# A minibinder at the surface of a lactonase family protein

The starting design is a 65-residue, three-helix minibinder that rests mainly against the loops of a lactonase family protein from Sphingobacteriaceae. All structures and binding outcomes here are computed, not measured.

Target sequence: MSLSNILVLMFLPVMVSAQKIENTISNLIIGTYTEPGKSEGLYVYEFNSLTGDLTYKSKATGIQNPSYLAVSTNHEYVYSVNETGRENPGSVSAFKFDSKSGHLEFLNKVSSMGDDPCYISVDKKGKNVFVGNYSGGNLSNFKVKTDGSLEPAIQVIQHEGKSINESRQEKPHIHCTVISPDHKYLFAVDLGTDKVNSYRLRSSSTVKVLTNHQPEFTAVKPGSGPRHLTFHPNGKIAYLVQELSGDVSVFKYKKGALIPLQTITMLAPDFKGAIGAADIHASSDGKFLYASNRGDANEIVIYAIAEKDGQLTLAGRQSTLGKSPRNFAIDLSGNFLLAANQNSDEIVVFKRNQITGLLQDTGKRAQVGKPICLKFSSIN

Starting binder: MEAEEKLQRLFAVDTPERHEYKKKFDVLKKRYKEAKDEKEKKEVEEELRKLLIEAEKADLKLYGP

Modelled complex:
């Protein structure tokens, strides 16, 4: 038996073991509302997918209200909004990210072209960044330079219209700019007009990256106030959380179109108080859907996803054990769910049962002032 | 009345941030109950609508969009 045959056999077991160890540790990048005495900007923690432990790594300071962020596919860049308006117009910051140290090196900052940017996405190839301006009622997009920094906005698309809620739907309010799973479309969720607008995505274009698409939009029930849109891992179903009505809408996704299948309430039958549905995510195995509700609920609603057609049935509810769960994330292993309780200045770690979808408090916390965006990223 | 129902839902849970608006709501409920004619009732209904807008905007500032 030759030495080369022995070497080949020894390599296979070692490489598999090394791959498993590397998938245990990840970065958690945390966006915040910054205010004197609350938080300083972006935070990076190390997360252990075996224990649920969070360990502080780094921060990026000198930025204001980095309330939403996106990580490039290669894990080398982070883009965050600066959620400001009026006398301090909205902007977008670009960072070089060292996934091993957690260091965020500031590259540049550009105008978001509207007040109160609240959502940001980056395309698969890392060439384009998309921002939704809540108060501006518009979306903007930016080319990424070779060094990862941003060009000034190359396109600004102004929404028009309103809906029936006088205080919240007096004008357009874009809350989400999400790229379709086939990478061919962008959806702009407009809370103010009760529409999910769709655009054809031409990622290689240098003039117009977003162009008109038919259908131009999908309407939801007036007064719903759609907020965040997410896709099932199979790429064929979409889920939309309705901030104002406290519902989840289910759609079949095909070639840039959203076709209604179901609307299901997030509210318990005896619920009283303010409704503020916020974030929505499917588990990576495609079996469960999670949606958070702020206001007076302060909980995550858990739905089982039907394998056949992606429709939802209620599986449970979990208090986030704090106030205003604006955002949450399932870790890369699927074993934990982390809730960002904005108004309790705390991230709460839940163990996730992958069979039932239910959550159990681990007792583990991170103290972070006004945490509002949680993004997991692999360590290169 | 839709505004009154929404305000009742909102104030089912009292918080320090809502307290001044709840006081205004209680005054308006009393005025509605004591209203002498339809004109006065409609005036209170308009004030309830304005109060709802103010209360919802205050919550928006506190929690963000």
């Amino acid at each position: 038996m030759s030495l080369s045959n022995i070497l080949v056999l020894m390599f296979l077991p070692v490489m598999v073991s090394a791959q498993k160890i590397e998938n245990t540790i990840s970065n958690l990048i945390i966006g915040t509302y910054t205010e004197p005495g609350k938080s300083e900007g972006l935070y990076v923690y190390e997360f252990n997918s075996l224990t649920g432990d969070l360990t502080y790594k780094s921060k990026a300071t000198g930025i204001q209200n980095p309330s939403y962020l996106a990580v490039s596919t290669n894990h080398e860049y982070v883009y965050s909004v600066n959620e400001t308006g009026r006398e301090n117009p909205g902007s977008v910051s670009a960072f070089k990210f060292d996934s091993k140290s957690g260091h965020l090196e500031f590259l540049n900052k550009v105008s978001s072209m509207g007040d109160d940017p609240c959502y940001i996405s980056v395309d698969k190839k890392g060439k384009n960044v998309f921002v939704g301006n809540y108060s501006g009622g518009n979306l903007s997009n930016f080319k990424v330079k070779t060094d990862g920094s941003l060009e000034p906005a190359i396109q600004v698309i102004q929404h028009e219209g309103k809906s029936i809620n006088e205080s919240r739907q007096e004008k357009p309010h874009i809350h989400c700019t999400v790229i379709s799973p086939d990478h061919k479309y962008l959806f702009a969720v407009d809370l103010g007009t009760d529409k999910v607008n769709s655009y054809r995505l031409r990622s290689s274009s240098t003039v117009k990256v977003l162009t008109n698409h038919q259908p131009e939009f999908t309407a939801v029930k007036p007064g719903s106030g759609p907020r965040h849109l997410t896709f099932h891992p199979n790429g064929k179903i979409a889920y939309l959380v309705q901030e104002l009505s406290g519902d989840v809408s289910v759609f079949k996704y095909k070639k840039g179109a959203l076709i209604p299948l179901q609307t299901i309430t997030m509210l318990a039958p005896d619920f009283k108080g303010a409704i503020g549905a916020a974030d929505i995510h499917a588990s990576s195995d495609g079996k469960f859907l999670y949606a958070s509700n702020r206001g007076d609920a302060n909980e995550i609603v858990i739905y089982a996803i039907a394998e056949k057609d992606g429709q939802l049935t209620l599986a449970g509810r979990q208090s986030t054990l704090g106030k205003s769960p604006r955002n949450f994330a399932i870790d890369l292993s699927g074993n934990f769910l982390l809730a960002a309780n904005q108004n309790s200045d705390e991230i709460v770690v839940f163990k996730r049962n992958q069979i039932t979808g239910l959550l159990q408090d681990t007792g583990k916390r991170a103290q972070v002032g006004k945490p509002i965006c949680l993004k997991f990223s692999s360590i290169n | 009345m839709e505004a009154e129902e929404k305000l009742q839902r909102l104030f089912a849970v009292d918080t320090p941030e809502r307290h001044e608006y709840k006081k205004k709501f209680d005054v308006l409920k009393k005025r509605y109950k004591e209203a002498k004619d339809e004109k006065e009732k409609k005036e209170v209904e308009e004030e309830l609508r304005k109060l709802l807008i103010e209360a919802e905007k205050a919550d928006l500032k506190l929690y963000g969009p």

The binder's R9, A12, V13 and R18 meet the target's K272, G273 and D296. Its third helix runs along target residues E166, S167 and R168, and its tail, ending in P65, reaches the target's Y134 and a cluster of arginines. Every substitution is made in the binder.

## The third helix and its neighbors

Binder L60 lies against the target's R168. What happens with L60F?

The design is predicted to bind more tightly and becomes the running best. F60 keeps the contact with R168 and also reaches target Y134, so a flat ring probably fills this space better than leucine does. Nearby, binder K57 and P65 gain contacts, although the tail loses backbone hydrogen bonds.

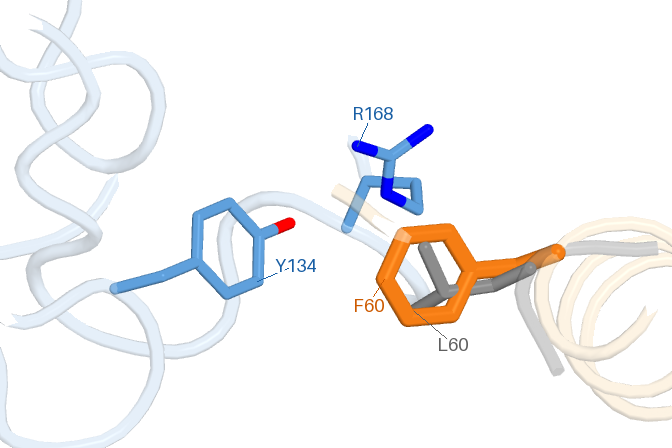
L60F beside target Y134 and R168, with the old side chain in gray, the new one in orange and target residues in blue. The close-ups each come from a single predicted structure, whose polar contacts are dashed; a bond that most other predictions lack is treated as absent in the text.

Binder R49 forms a salt bridge with target E166, while F60 touches target Y134 and R168. How do R49K and F60Y fare together?

They are predicted to weaken binding greatly and are dropped. K49 keeps the charge but finds no steady partner, Y60 touches only R168, and binder P65 loses a backbone hydrogen bond to target R294. Either substitution could be responsible, however conservative each looks.

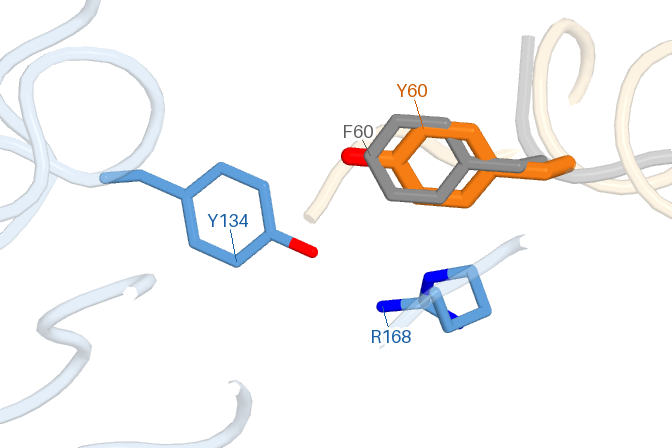
F60Y with the target's Y134 and R168.

What about D59Q with Y63L? Binder D59 has no lasting target contact, while Y63 leans on target S324 and hydrogen-bonds through its backbone to R326 and Q342.

The pair is computed to be favorable, and both join the running best. L63 gives up S324 but keeps the backbone bonds, Q59 grazes target A274, and binder L62 gains a backbone bond to target Q342. The tyrosine ring appears dispensable, though the gain cannot be assigned to either substitution.

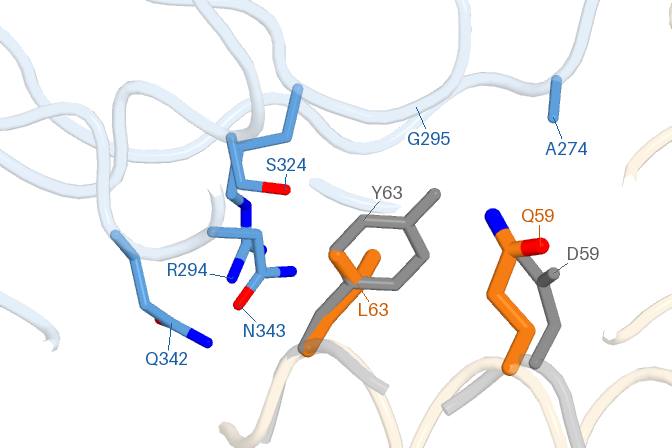
Y63L and D59Q among target residues including A274, S324 and Q342.

Binder L10 only brushes target A274 and D296, whereas F60 rests against target Y134 and R168. Where do L10I and F60A take the design?

By the model, it is less likely to bind, so the running best stands. I10 remains at the fringe of the interface, and A60 touches R168 but not Y134. The missing ring is a plausible cause, although this design does not isolate it.

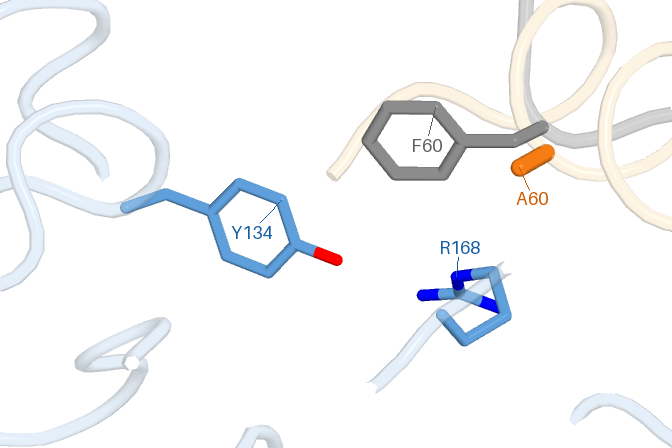
F60A next to target Y134 and R168.

What does R49E do alone, at the binder position that pairs with target E166?

It is predicted to weaken binding and is not kept. The salt bridge disappears, and E49 makes no stable contact with the target. A negative side chain is probably repelled by E166. Since lysine also lost this contact, arginine's reach and broad charged tip may matter along with its charge.

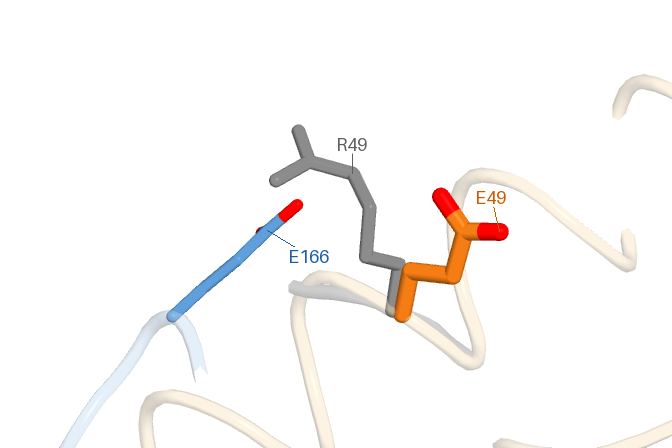
R49E and the target's E166.

Suppose L10V comes with F60D. The binder's leucine skims target A274 and D296, and its phenylalanine contacts target Y134 and R168. What follows?

Predicted binding is far weaker, and neither substitution stays. V10 settles against A274 and D60 forms a salt bridge with R168, but position 60 loses Y134. A new charge pair need not be a net gain: it may fail to repay the cost of losing the ring and stripping water from aspartate.

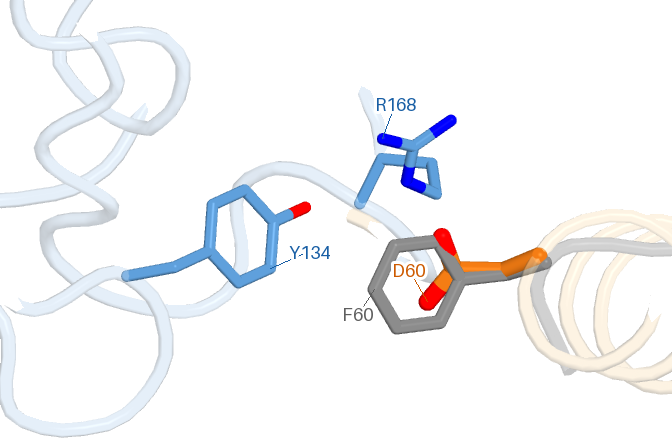
F60D alongside target Y134 and R168.

Binder I53 sits against target E166 and S167. How does the design respond to I53L, which swaps it for an isomer?

The substitution is computed to be unfavorable, so I53 remains. L53 touches the same residues, and the contacts do not explain the difference. Isoleucine's branch near the backbone may simply fit this loop better.

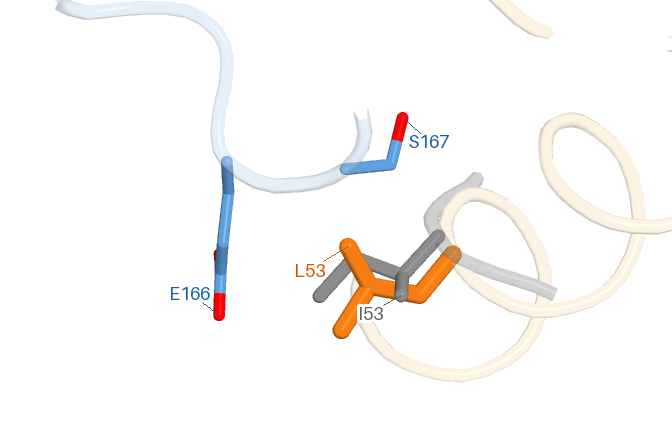
I53L against target E166 and S167.

## The first helix, the third helix and the tail

Binder R9 lies along target K272, G273 and I275 and hydrogen-bonds to the G273 backbone, while I53 covers target E166 and S167. What comes of R9H with I53K?

The model finds this design much less likely to bind, and it is set aside. It cannot be placed reliably on the target, so no new contacts can be read. Shortening R9 and putting a charge at position 53 may disturb separate footholds at once.

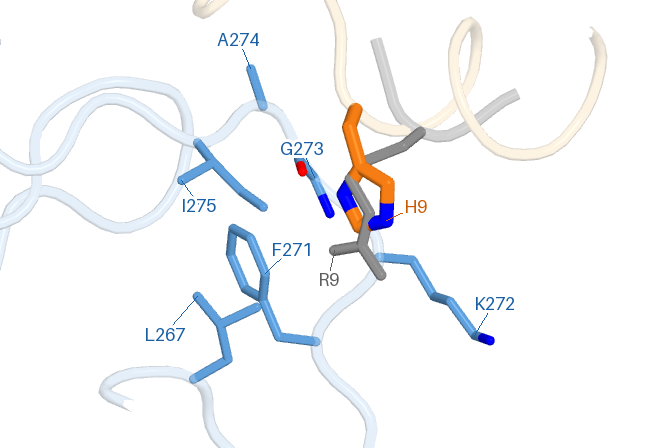
R9H near the target loop that includes K272, G273 and I275.

Binder P65 touches target E83 and Y134, and its backbone bonds to R227, R294 and R326. Binder F60 shares Y134 and also meets R168. What should we expect from F60W with P65Q?

This design is predicted to bind far more weakly and is discarded. W60 retains only R168. Q65 still touches Y134 but loses E83, and its backbone bonds to target H175 in place of R294. Tryptophan may be too bulky, or glutamine too flexible, to preserve the fit.

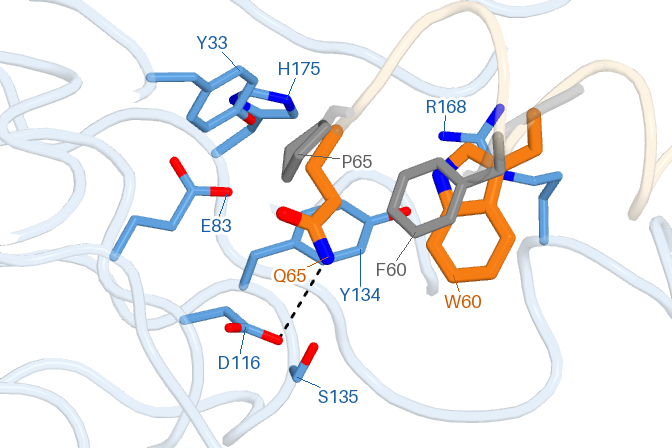
P65Q and F60W amid target residues including E83, Y134, R168 and H175.

How about I53Y with Q59N, given that binder I53 contacts target E166 and S167 and Q59 just reaches target A274?

Together they are predicted to weaken binding, leaving the running best unchanged. Y53 and N59 keep the same partners, so the contacts offer no clear cause. A preference for isoleucine's shape at position 53 would fit both this design and I53L.

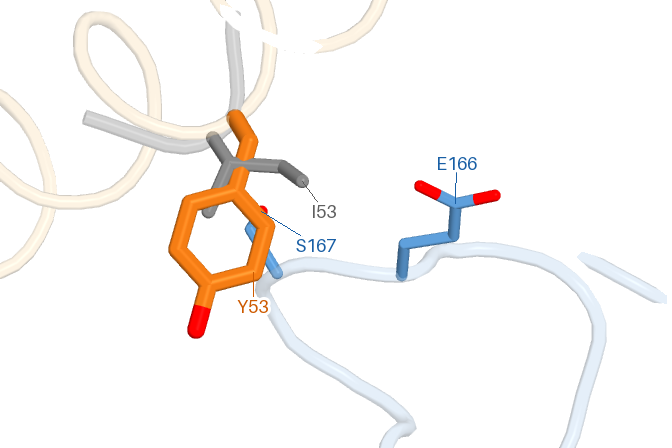
I53Y beside target E166 and S167.

Binder L10 makes glancing contact with target A274 and D296, and A55 has no steady target partner. What is the effect of L10I with A55V?

The pair is predicted to strengthen binding and gives a new running best. I10 nestles against A274, binder R9 gains a backbone-to-backbone hydrogen bond with target G273, and binder V13 now meets G273 too. V55 stays off the target, so any contribution from it is presumably indirect.

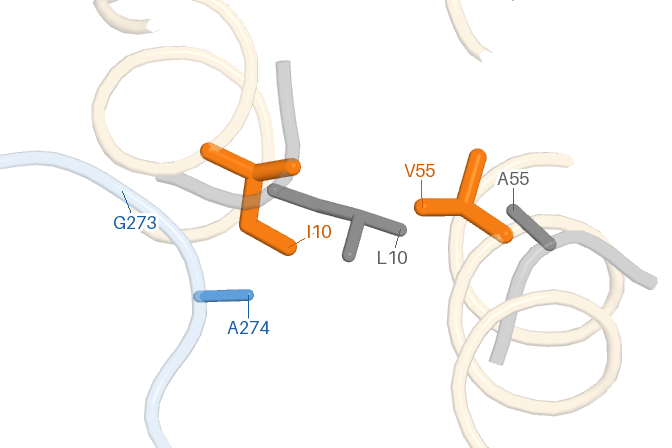
L10I and A55V, with target G273 and A274.

With binder I10 resting on target A274, what happens if I10L restores the leucine while V55 stays?

The reversal is computed to be unfavorable, and I10 is retained. L10 still meets A274, but binder R9 loses target I275 and shifts a hydrogen bond from the backbone of G273 to that of F271. This isolates a predicted benefit of isoleucine, perhaps through positioning R9. It also suggests that F60A drove the loss when it accompanied L10I.

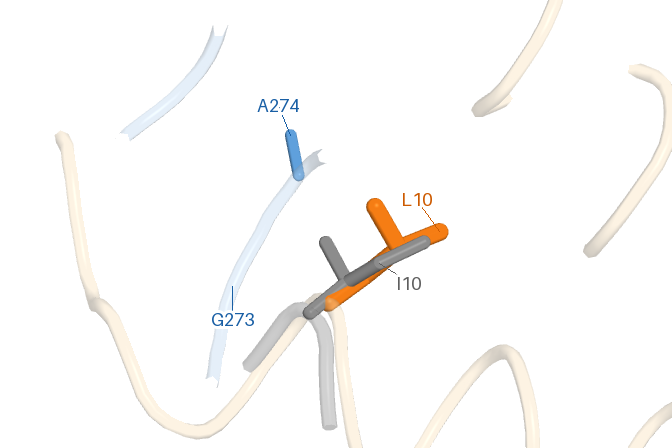
I10L next to target G273 and A274.

## Along the target's loops

Binder A12 touches target K272, and F60 spans target Y134 and R168. How does a design with A12L and F60L compare?

It is predicted to bind much more weakly and is not carried forward. L12 keeps K272, but L60 loses Y134, and backbone hydrogen bonds to target G273 and R294 disappear. This agrees with the first comparison of leucine and phenylalanine, although A12L may add to the cost.

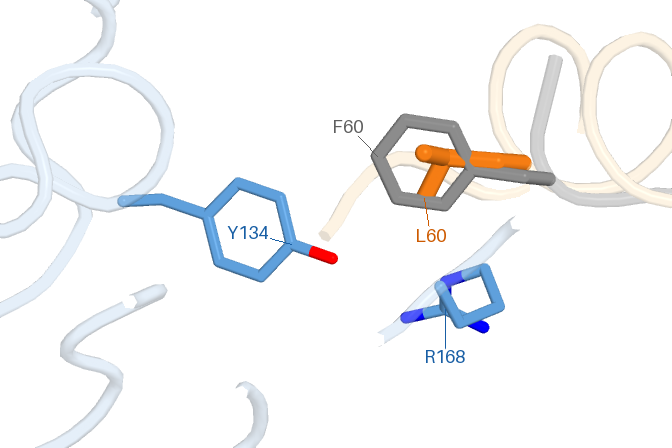
F60L with target Y134 and R168.

Binder K6 lightly contacts target N165, while E56 hydrogen-bonds to target S167. What do K6R and E56M bring?

Binding becomes less likely, by the model, and both are dropped. R6 stays marginal, M56 only skims target N165, S167 and R168, and binder R9 loses several contacts. Methionine cannot replace glutamate's hydrogen bond, which is a reasonable explanation, though K6R may share the responsibility.

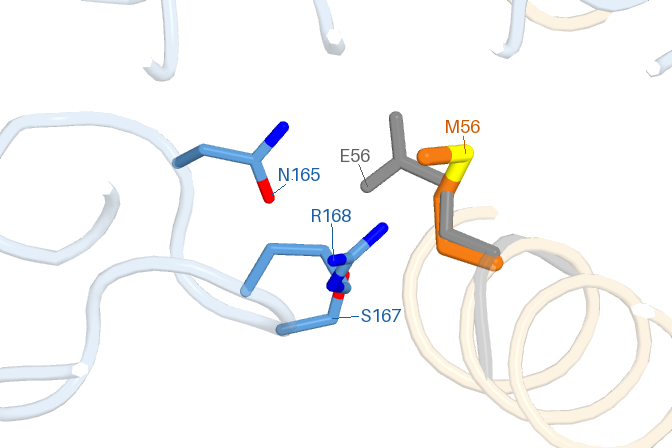
E56M near target N165, S167 and R168.

What if F60L is paired with P65I? Both binder residues touch target Y134; F60 also meets R168, while P65 meets E83 and bonds to R227, R294 and R326.

The combination is computed to be strongly unfavorable, so the running best holds. L60 keeps only R168, and I65 hardly reaches target E243, R294 and R326, with its backbone bonds gone. Neither position holds Y134 now. Beyond the cost of losing phenylalanine, the tail may need proline's rigid ring to orient it.

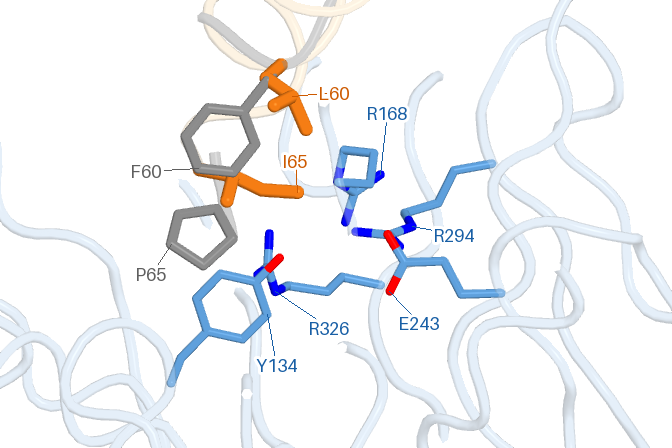
P65I and F60L, with the old binder laid onto the new pose, near target Y134, R168, E243, R294 and R326.

Binder Q59 sits just within reach of target A274. How does Q59T turn out?

Predicted binding is essentially unchanged, and the running best keeps Q59. T59 brushes A274 just as lightly, and binder L63 gains a contact with target G295 without evident benefit. The side chain at position 59 probably contributes little directly.

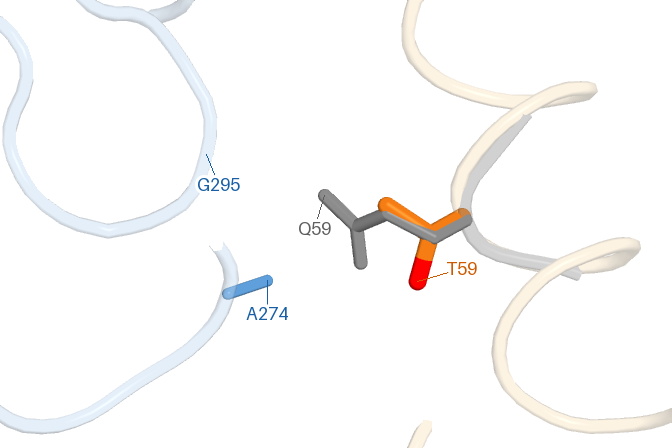
Q59T beside target A274 and G295.

## The whole interface

The best design overall carries L10I, A55V, D59Q, L60F and Y63L. It is predicted to bind far more tightly than the starting design, and its interface is modelled with confidence.

Final binder: MEAEEKLQRIFAVDTPERHEYKKKFDVLKKRYKEAKDEKEKKEVEEELRKLLIEVEKAQFKLLGP

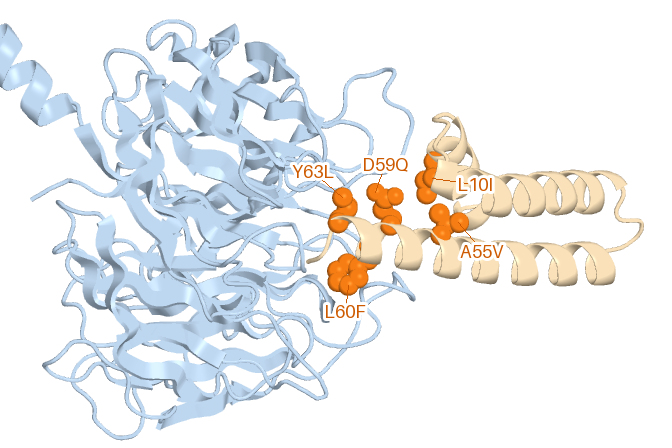
The final complex, with the target in pale blue, the binder in pale orange and side chains that differ from the start as orange spheres.

So what does this target want from a binder? The predictions favor phenylalanine at binder position 60, the only residue tried there that touches both target Y134 and R168. They also favor keeping P65, whose backbone meets the target's arginines, though it is only ever replaced together with F60. Along target E166 and S167, they favor arginine at binder position 49, isoleucine at 53 and, less certainly, a hydrogen-bonding glutamate at 56. At the target loop from K272 to I275, they favor isoleucine at binder position 10 and probably arginine at 9. Position 59 accepts glutamine or threonine, and leucine can serve at 63.

The predictions argue against reversing the charge at 49, making position 60 smaller, bulkier or more polar, and assuming that leucine can stand in for isoleucine at 10 or 53.